# Side-chain swaps in a minibinder for a nicotinamide-nucleotide amidohydrolase family protein

The binder covers an exposed strand and parts of the neighbouring helices on its target, a nicotinamide-nucleotide amidohydrolase family protein from Propionibacteriales.

Target sequence: MGKPEVDVHGLLIRRNETLATAESLTAGELAALVSGPSGASRVYLGGVITYATALKRDLLGVRAEQVVSAECAAQMAEGVRDLVKADWGLSTTGVAGPDLQEEQPVGLVYVGVASAAYTSVVRLELDIPTGEEQRALIRSAACQAAIAALAERLSAEQP

Starting 65-residue minibinder: MEIIAMLKPDEIVVRVVDDEGNAHLPEDMGFEVKIEPNDHGFIDVRVIDKETGKVVYEVLFPIPR

Modelled complex:
């Protein structure tokens, strides 16, 4: 279940810090979620949806050979943080299915979390059954995982 | 149950937090932790369920300079 108790909005408010998002497979759903709370404009600055590979390279400076990779997720998070001039960059890239991408399995997702201190990447193998809802469920789970990964970093790092 | 991994200056710390908020060592909860550098400039932290052999949590941190 989605975790509003993971409360990245409240954490960012208390830290007086800002967030930018770079999305591939989640296609704007992450931005909608993190911008949902009232007062979001204080902390959420904006993001990009780099769905095509060329956009990742051209907008965010991604150099990774594979876009479904830890390297790409890290570079997307760093790139959007720099582009938007936010304190935090949060990225999603992966395989929502039903087709494989770069010969990677459906449900493989990377979430990048970048700050001035360092960039980390969470690797997920989402085990969601094949079916009409699989793609939407993978995208939703990726969003929730991204929010959780950011909340973990916000809770662990001193402002 | 949550798995938390933190990058500290001299170490990587991995804990399993139960539903009551208590932190435990992964080994005490039936998990194995592997921490290894990879070929792409990251330190790969994998938490493995010892019973199933499955990786249940994986996070990558930058290699220190």
């Amino acid at each position: 279940m989605g975790k509003p108790e993971v409360d990245v909005h409240g954490l960012l408010i208390r830290r007086n810090e800002t967030l930018a998002t770079a999305e591939s497979l989640t296609a704007g759903e992450l931005a909608a979620l993190v911008s949902g709370p009232s007062g979001a404009s204080r902390v959420y600055l904006g993001g990009v949806i780099t769905y095509a590979t060329a956009l990742k390279r051209d907008l965010l400076g991604v150099r990774a050979e594979q876009v479904v990779s830890a390297e790409c997720a890290a570079q997307m998070a760093e790139g959007v943080r720099d582009l938007v001039k936010a304190d935090w960059g949060l990225s999603t890239t992966g395989v929502a299915g039903p087709d494989l991408q770069e010969e990677q399995p459906v449900g493989l997702v990377y979430v990048g979390v970048a700050s001035a201190a360092y960039t980390s990447v969470v690797r997920l193998e989402l085990d969601i059954p094949t079916g009409e809802e699989q793609r939407a469920l993978i995208r939703s789970a990726a969003c929730q995982a991204a929010i959780a990964a950011l909340a973990e970093r916000l809770s662990a790092e001193q402002p | 149950m949550e798995i938390i991994a933190m990058l500290k200056p001299d170490e990587i710390v991995v804990r399993v937090v139960d539903d009551e908020g208590n932190a435990h060592l992964p080994e005490d909860m039936g998990f194995e932790v592997k921490i290894e550098p990879n070929d792409h400039g990251f330190i790969d932290v994998r938490v493995i369920d010892k019973e199933t052999g499955k990786v249940v949590y994986e996070v990558l941190f930058p290699i220190p300079r």

Binder residues 57 to 62 run alongside the target strand spanning T119 to R123, with the target's Y118 in the adjoining loop. Target helices contribute A70, E71 and A74 in one patch and E152 in another.

All structures and outcomes here are computed predictions, not measurements. Each trial makes one or more swaps in the reference, the best binder design so far.

## Trial 1: I4->E/V59->F/L60->R

Is predicted binding preserved, improved or reduced following I4->E/V59->F/L60->R?

Result: Greatly reduced. In the reference, I4 rests against target E152, V59 against V122, and L60 against A70 and V121. The variant cannot be placed reliably. Charge repulsion at position 4, crowding at 59 or lost nonpolar packing at 60 could each contribute.

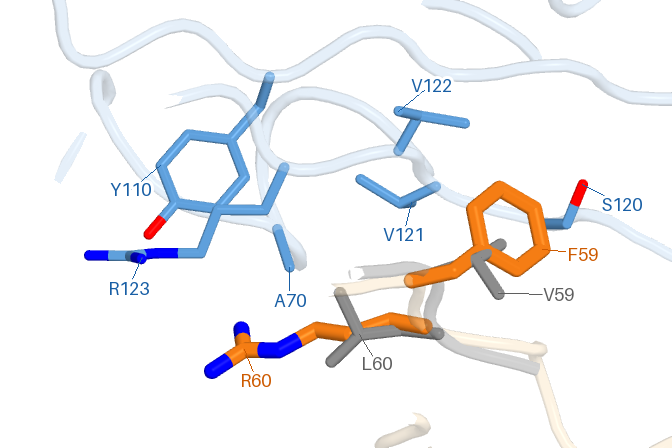
V59->F/L60->R overlaid on the reference pose near target A70, V121 and V122, with old side chains gray, new ones orange and target residues blue. Each close-up shows one of several predicted models, with close polar atoms joined by dashes; the discussion ignores those that don't recur across predictions.

## Trial 2: L7->I/F42->Y/P62->W

Is the L7->I/F42->Y/P62->W version predicted to bind better than the reference?

Result: No, far more poorly. L7 and P62 originally meet target Y118, while F42 covers A70, E71 and A74. No dependable arrangement emerges afterward. Bulky tryptophan or tyrosine's added hydroxyl may fit badly, but the swaps are not separated.

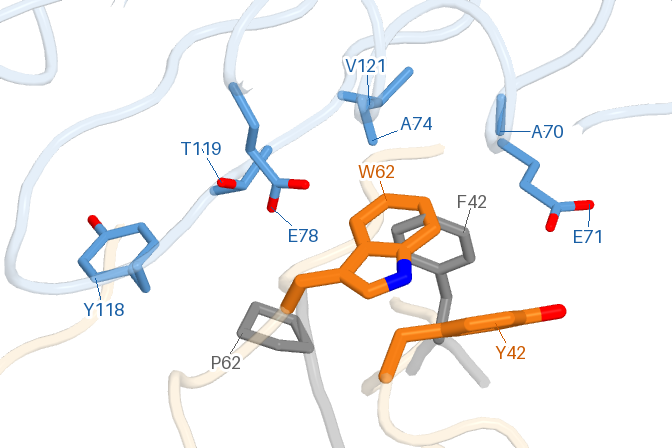
P62->W/F42->Y with target A70, E71, A74 and Y118.

## Trial 3: F42->V

If the reference acquires F42->V, which way would predicted binding move?

Result: Sharply downward. This swap alone leaves the binder's placement uncertain. Valine is still hydrophobic, but probably too short to replace the ring lying across target A70, E71 and A74.

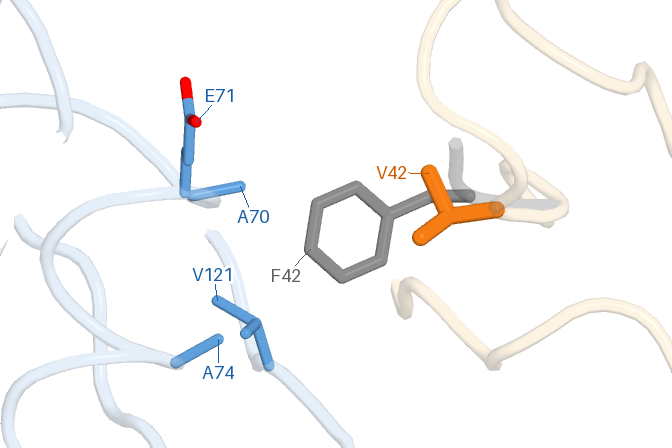
F42->V overlaid on the reference pose beside target A70, E71 and A74.

## Trial 4: Y57->D/E58->D

Does the Y57->D/E58->D variant retain less predicted affinity than the reference?

Result: Yes, far less. Y57 starts with a hydrogen bond to target E152, and E58 with a salt bridge and backbone pairing to R123. The variant has no trustworthy fit. D57 may repel E152, while the shorter D58 may reach R123 poorly.

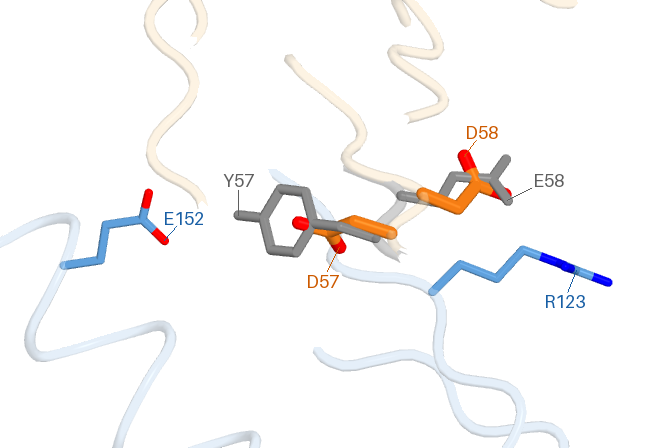
Y57->D/E58->D overlaid on the reference pose with target R123 and E152.

## Trial 5: A5->L/Y57->S/V59->L

Does A5->L/Y57->S/V59->L preserve, improve or reduce modelled binding?

Result: It reduces it. The hydrogen bonds to target E152 from Y57 and the A5 backbone disappear, and neither replacement keeps a steady contact. L59 touches target S120 as well as V122, but that wider packing evidently does not offset the other changes.

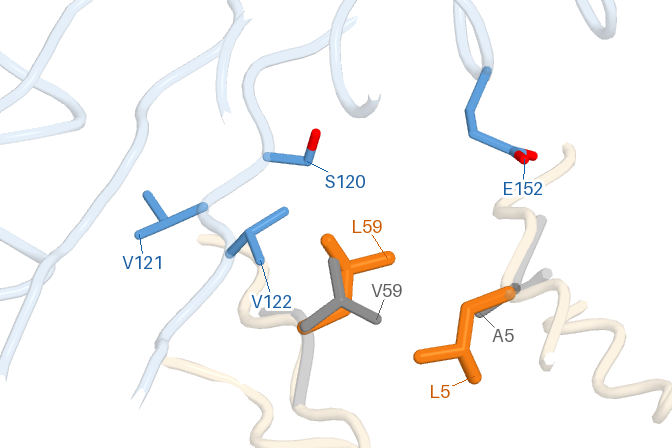
V59->L/A5->L with target S120, V122 and E152.

## Trial 6: L60->V

Is the L60->V version expected to be a better binder than the reference?

Result: No, a much poorer one. L60 nestles against target A70 and V121 and pairs with the V121 backbone; with valine, the binding geometry is unresolved. Valine suits strands and offers the same backbone groups, so lost reach or altered shape is the likely cause.

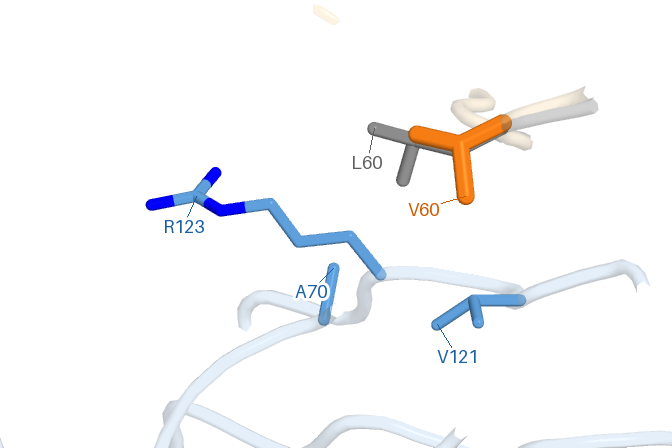
L60->V overlaid on the reference pose near target A70 and V121.

## Trial 7: F61->N

Supposing the reference gains F61->N, where would computed binding go?

Result: Steeply downward. F61 lies against target Y118 and S120, whereas the variant finds no convincing position. Small, polar asparagine probably cannot replace the ring's broad nonpolar surface.

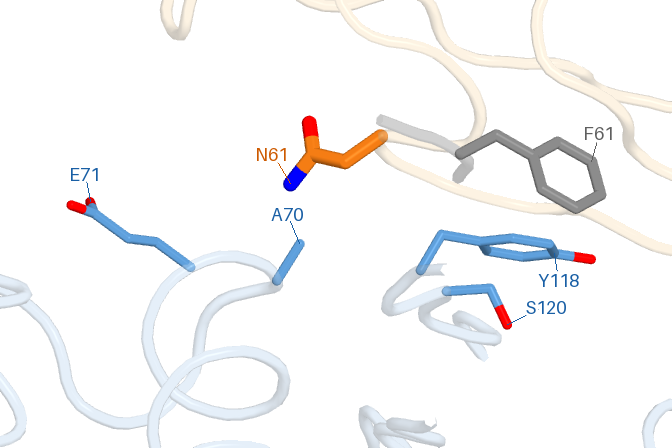
F61->N overlaid on the reference pose beside target Y118 and S120.

## Trial 8: L7->F/F42->V

Does L7->F/F42->V leave less predicted affinity than the reference has?

Result: Yes, much less. L7 contacts target Y118 and F42 the A70 patch beforehand; afterward, the complex is too uncertain to read. F42->V alone is already damaging, and a ring at position 7 does not rescue it.

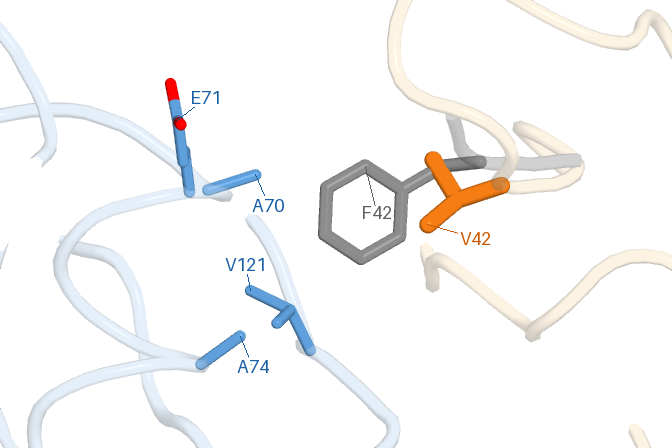
F42->V overlaid on the reference pose with target A70, E71 and A74.

## Trial 9: A5->T

Is computed binding preserved, improved or reduced following A5->T?

Result: Improved, and this variant becomes the reference. The A5 backbone hydrogen-bonds to target E152, yet T5 has no lasting target contact, so the contacts do not explain the gain. Threonine favors strands and might steady the binder's own sheet.

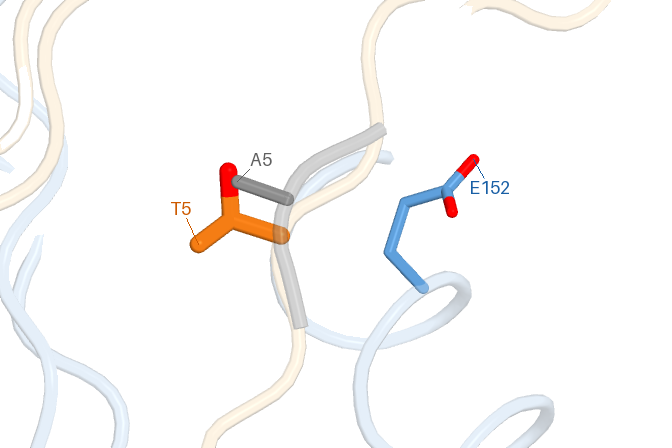
A5->T with target E152.

## Trial 10: E58->G/L60->V

Is the E58->G/L60->V version a better binder in the prediction?

Result: No, it is far poorer. E58 and L60 pair with the target backbone at R123 and V121, but the variant cannot be positioned with confidence. Glycine removes the side chain that bridges to R123 and may loosen the strand, although L60->V could account for the drop alone.

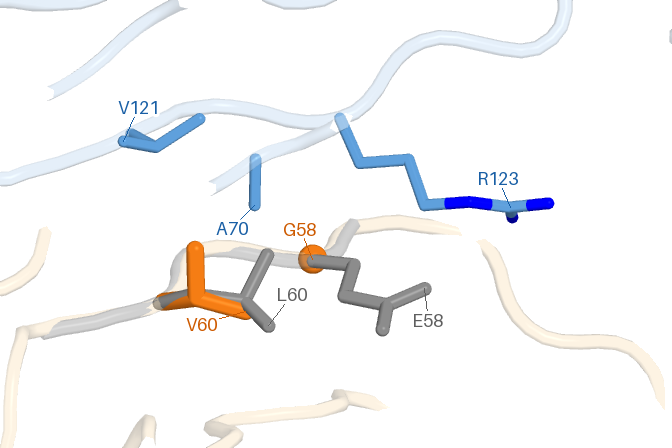
E58->G/L60->V overlaid on the reference pose near target A70, V121 and R123.

## Trial 11: F61->R

If the reference takes on F61->R, which way would modelled binding move?

Result: Far downward. The ring's fit against target Y118 and S120 gives way to an uncertain complex. Long arginine fares badly, as short asparagine does, suggesting a need for nonpolar or aromatic character.

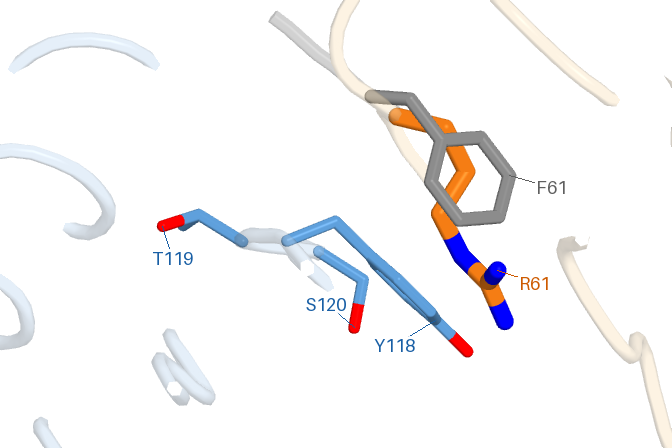
F61->R overlaid on the reference pose with target Y118, T119 and S120.

## Trial 12: E2->S/F42->M/V59->I

Does the E2->S/F42->M/V59->I variant retain less computed affinity?

Result: No, about the same, and the reference stays. Position 2 has no steady target contact either way. M42 keeps only target A70 from the ring's patch, while I59 settles against S120 and V122, which V59 only grazes in this reference. Methionine may be an adequate substitute, or the swaps may offset each other.

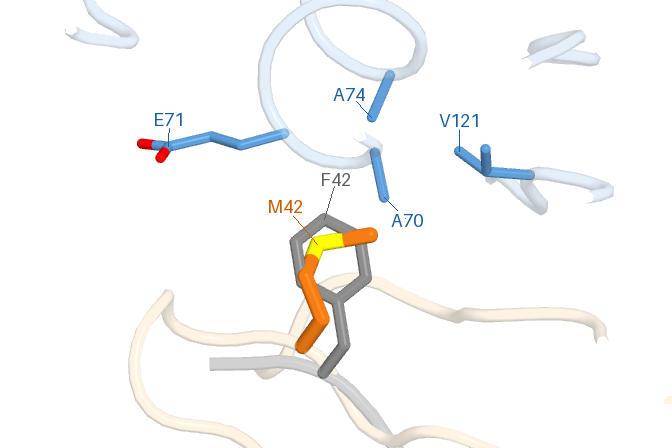
F42->M beside target A70, E71 and A74.

## Trial 13: M6->E/V55->K

Following M6->E/V55->K, is predicted binding preserved, improved or reduced?

Result: Improved, and both swaps carry forward. E6 gives up methionine's packing against target A156 and only brushes Y118. Where V55 has no steady contact, K55 reaches from its loop to form a salt bridge with target E125. That bridge plausibly helps, despite like charges lying close: K55 near target R123, and binder E58 near E125. Neither swap is tested alone.

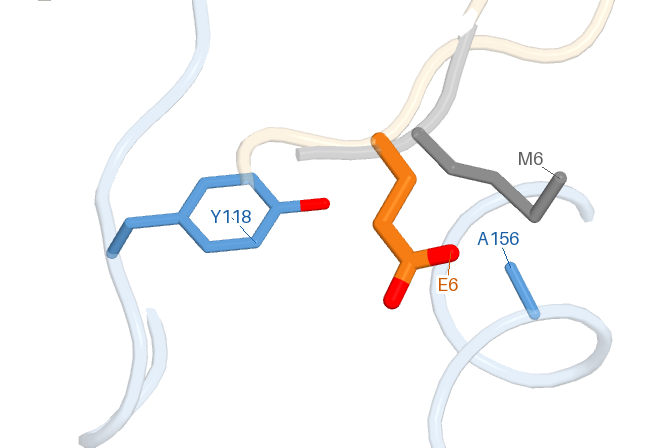
M6->E with target Y118 and A156.

## Trial 14: I4->L

Is the I4->L version predicted to outperform the reference as a binder?

Result: No, they are on par, so I4 stays. Both side chains lean against target E152, suggesting that this contact tolerates either branching pattern.

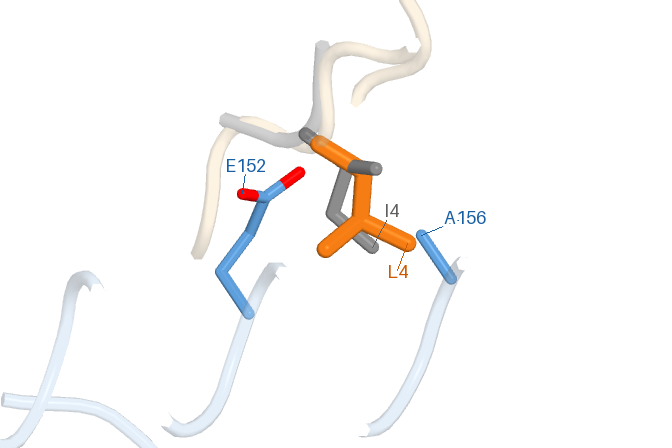
I4->L near target E152 and A156.

## Trial 15: E2->M/L7->K/Y57->R

Were the reference to acquire E2->M/L7->K/Y57->R, where would predicted binding go?

Result: Upward, and all three swaps join the reference. Y57 by now only skims target V122; R57 packs against it and forms a salt bridge with E152. M2 also meets E152, which E2 does not, and K7 keeps leucine's contact with target Y118. Better charge matching around E152 may explain the joint gain. Elsewhere, binder L60 loses its packing with target A70, and binder R65 approaches the target's like-charged R63.

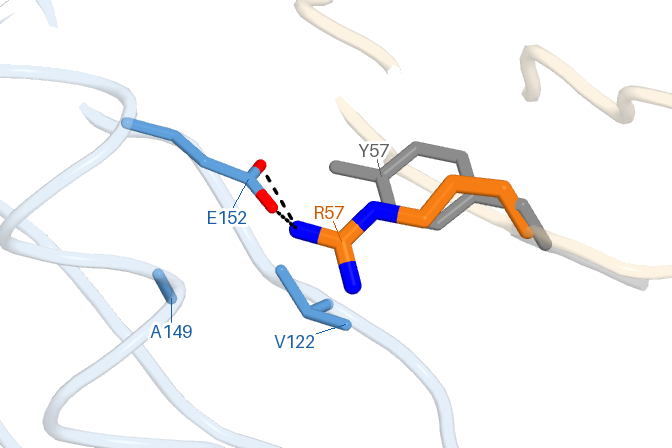
Y57->R with target V122, A149 and E152.

## Trial 16: F42->K/K55->N/F61->Y

Does the F42->K/K55->N/F61->Y variant hold less modelled affinity than the reference?

Result: Yes, far less. No reliable complex is predicted. The swaps put a charge where F42 covers the target's A70 patch, remove the charge bridging to E125, and add a hydroxyl to the ring beside Y118 and S120. Their separate costs are unknown.

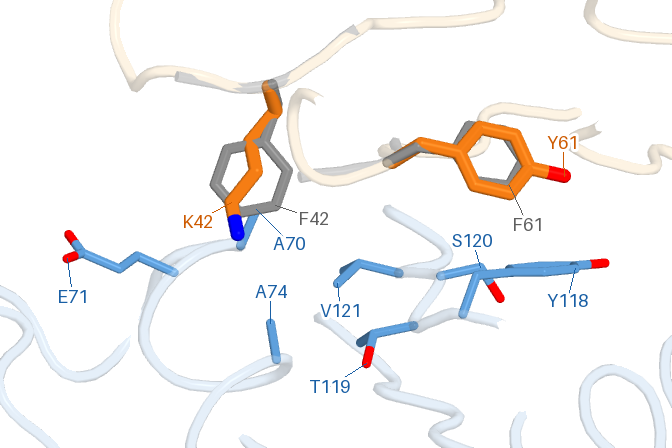
F42->K/F61->Y overlaid on the reference pose near target A70, A74, Y118 and S120.

## Trial 17: E6->Q/E58->N

Is expected binding preserved, improved or reduced after E6->Q/E58->N?

Result: Roughly preserved, and the reference stands. Q6 turns a glancing contact with target A156 into packing and a hydrogen bond to its backbone. N58 keeps backbone pairing and packing with target R123, shedding both the salt bridge and the like-charge pairing with E125. Binder R65's close approach to target R63 also goes. Gains and losses may cancel.

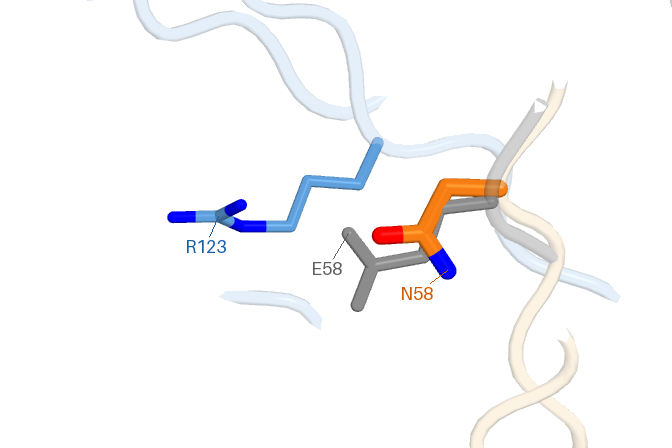
E58->N beside target R123.

## Trial 18: T5->S/R15->K

Is the T5->S/R15->K version computed to be the better binder?

Result: No, they are about level, and neither swap is kept. S5 grazes target Y118 as T5 does, while K15 loses arginine's faint contacts with target A156 and E157. These conservative changes seem too peripheral to matter much.

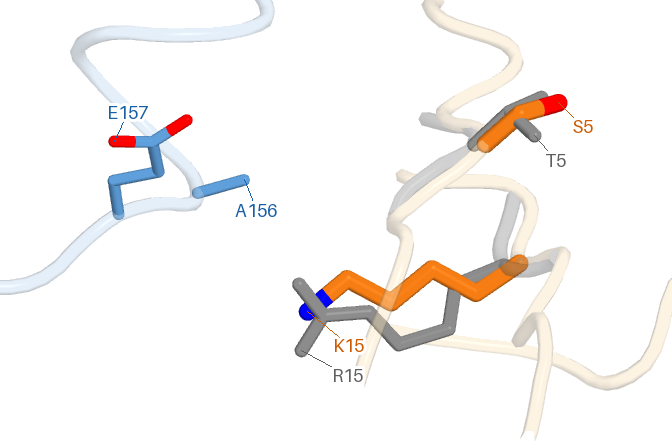
T5->S/R15->K with target A156 and E157.

## What this target wants from a binder

The best design is the reference from trial 15, carrying E2->M/A5->T/M6->E/L7->K/V55->K/Y57->R. Its interface is confidently modelled, and its predicted binding is far better than the starting design's.

Final sequence: MMIITEKKPDEIVVRVVDDEGNAHLPEDMGFEVKIEPNDHGFIDVRVIDKETGKKVREVLFPIPR

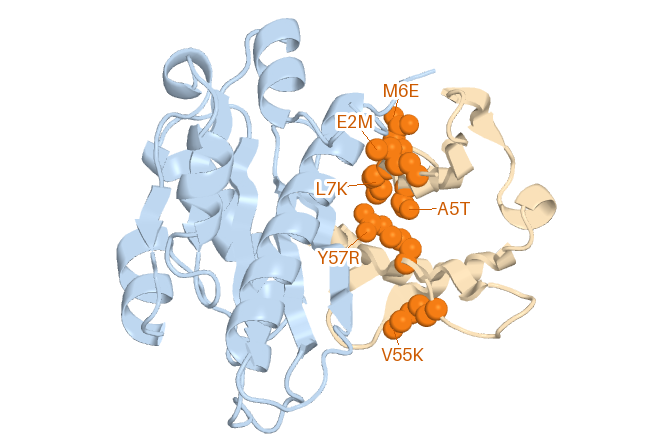
The whole final complex, with the target pale blue, the binder pale orange and side chains that differ from the start as orange spheres.

The predictions favor a binder strand paired with target V121 and R123, supported by substantial hydrophobic side chains: F42 over the target's A70 patch, leucine at 60, and F61 against target Y118 and S120. They disfavor valine at 42 or 60 and asparagine or arginine at 61, each very costly alone. Methionine at 42 is tolerated in the one combination tried.

Around that core, the favored design has K55 facing target E125, and R57 and M2 facing E152, although these arrive in combined swaps. Aspartates at both 57 and 58 are best avoided, while 58 can apparently spare its salt bridge when backbone pairing survives, at least alongside Q6. At position 5, the predictions prefer a small hydroxyl-bearing side chain to alanine, and at position 4 they accept isoleucine or leucine.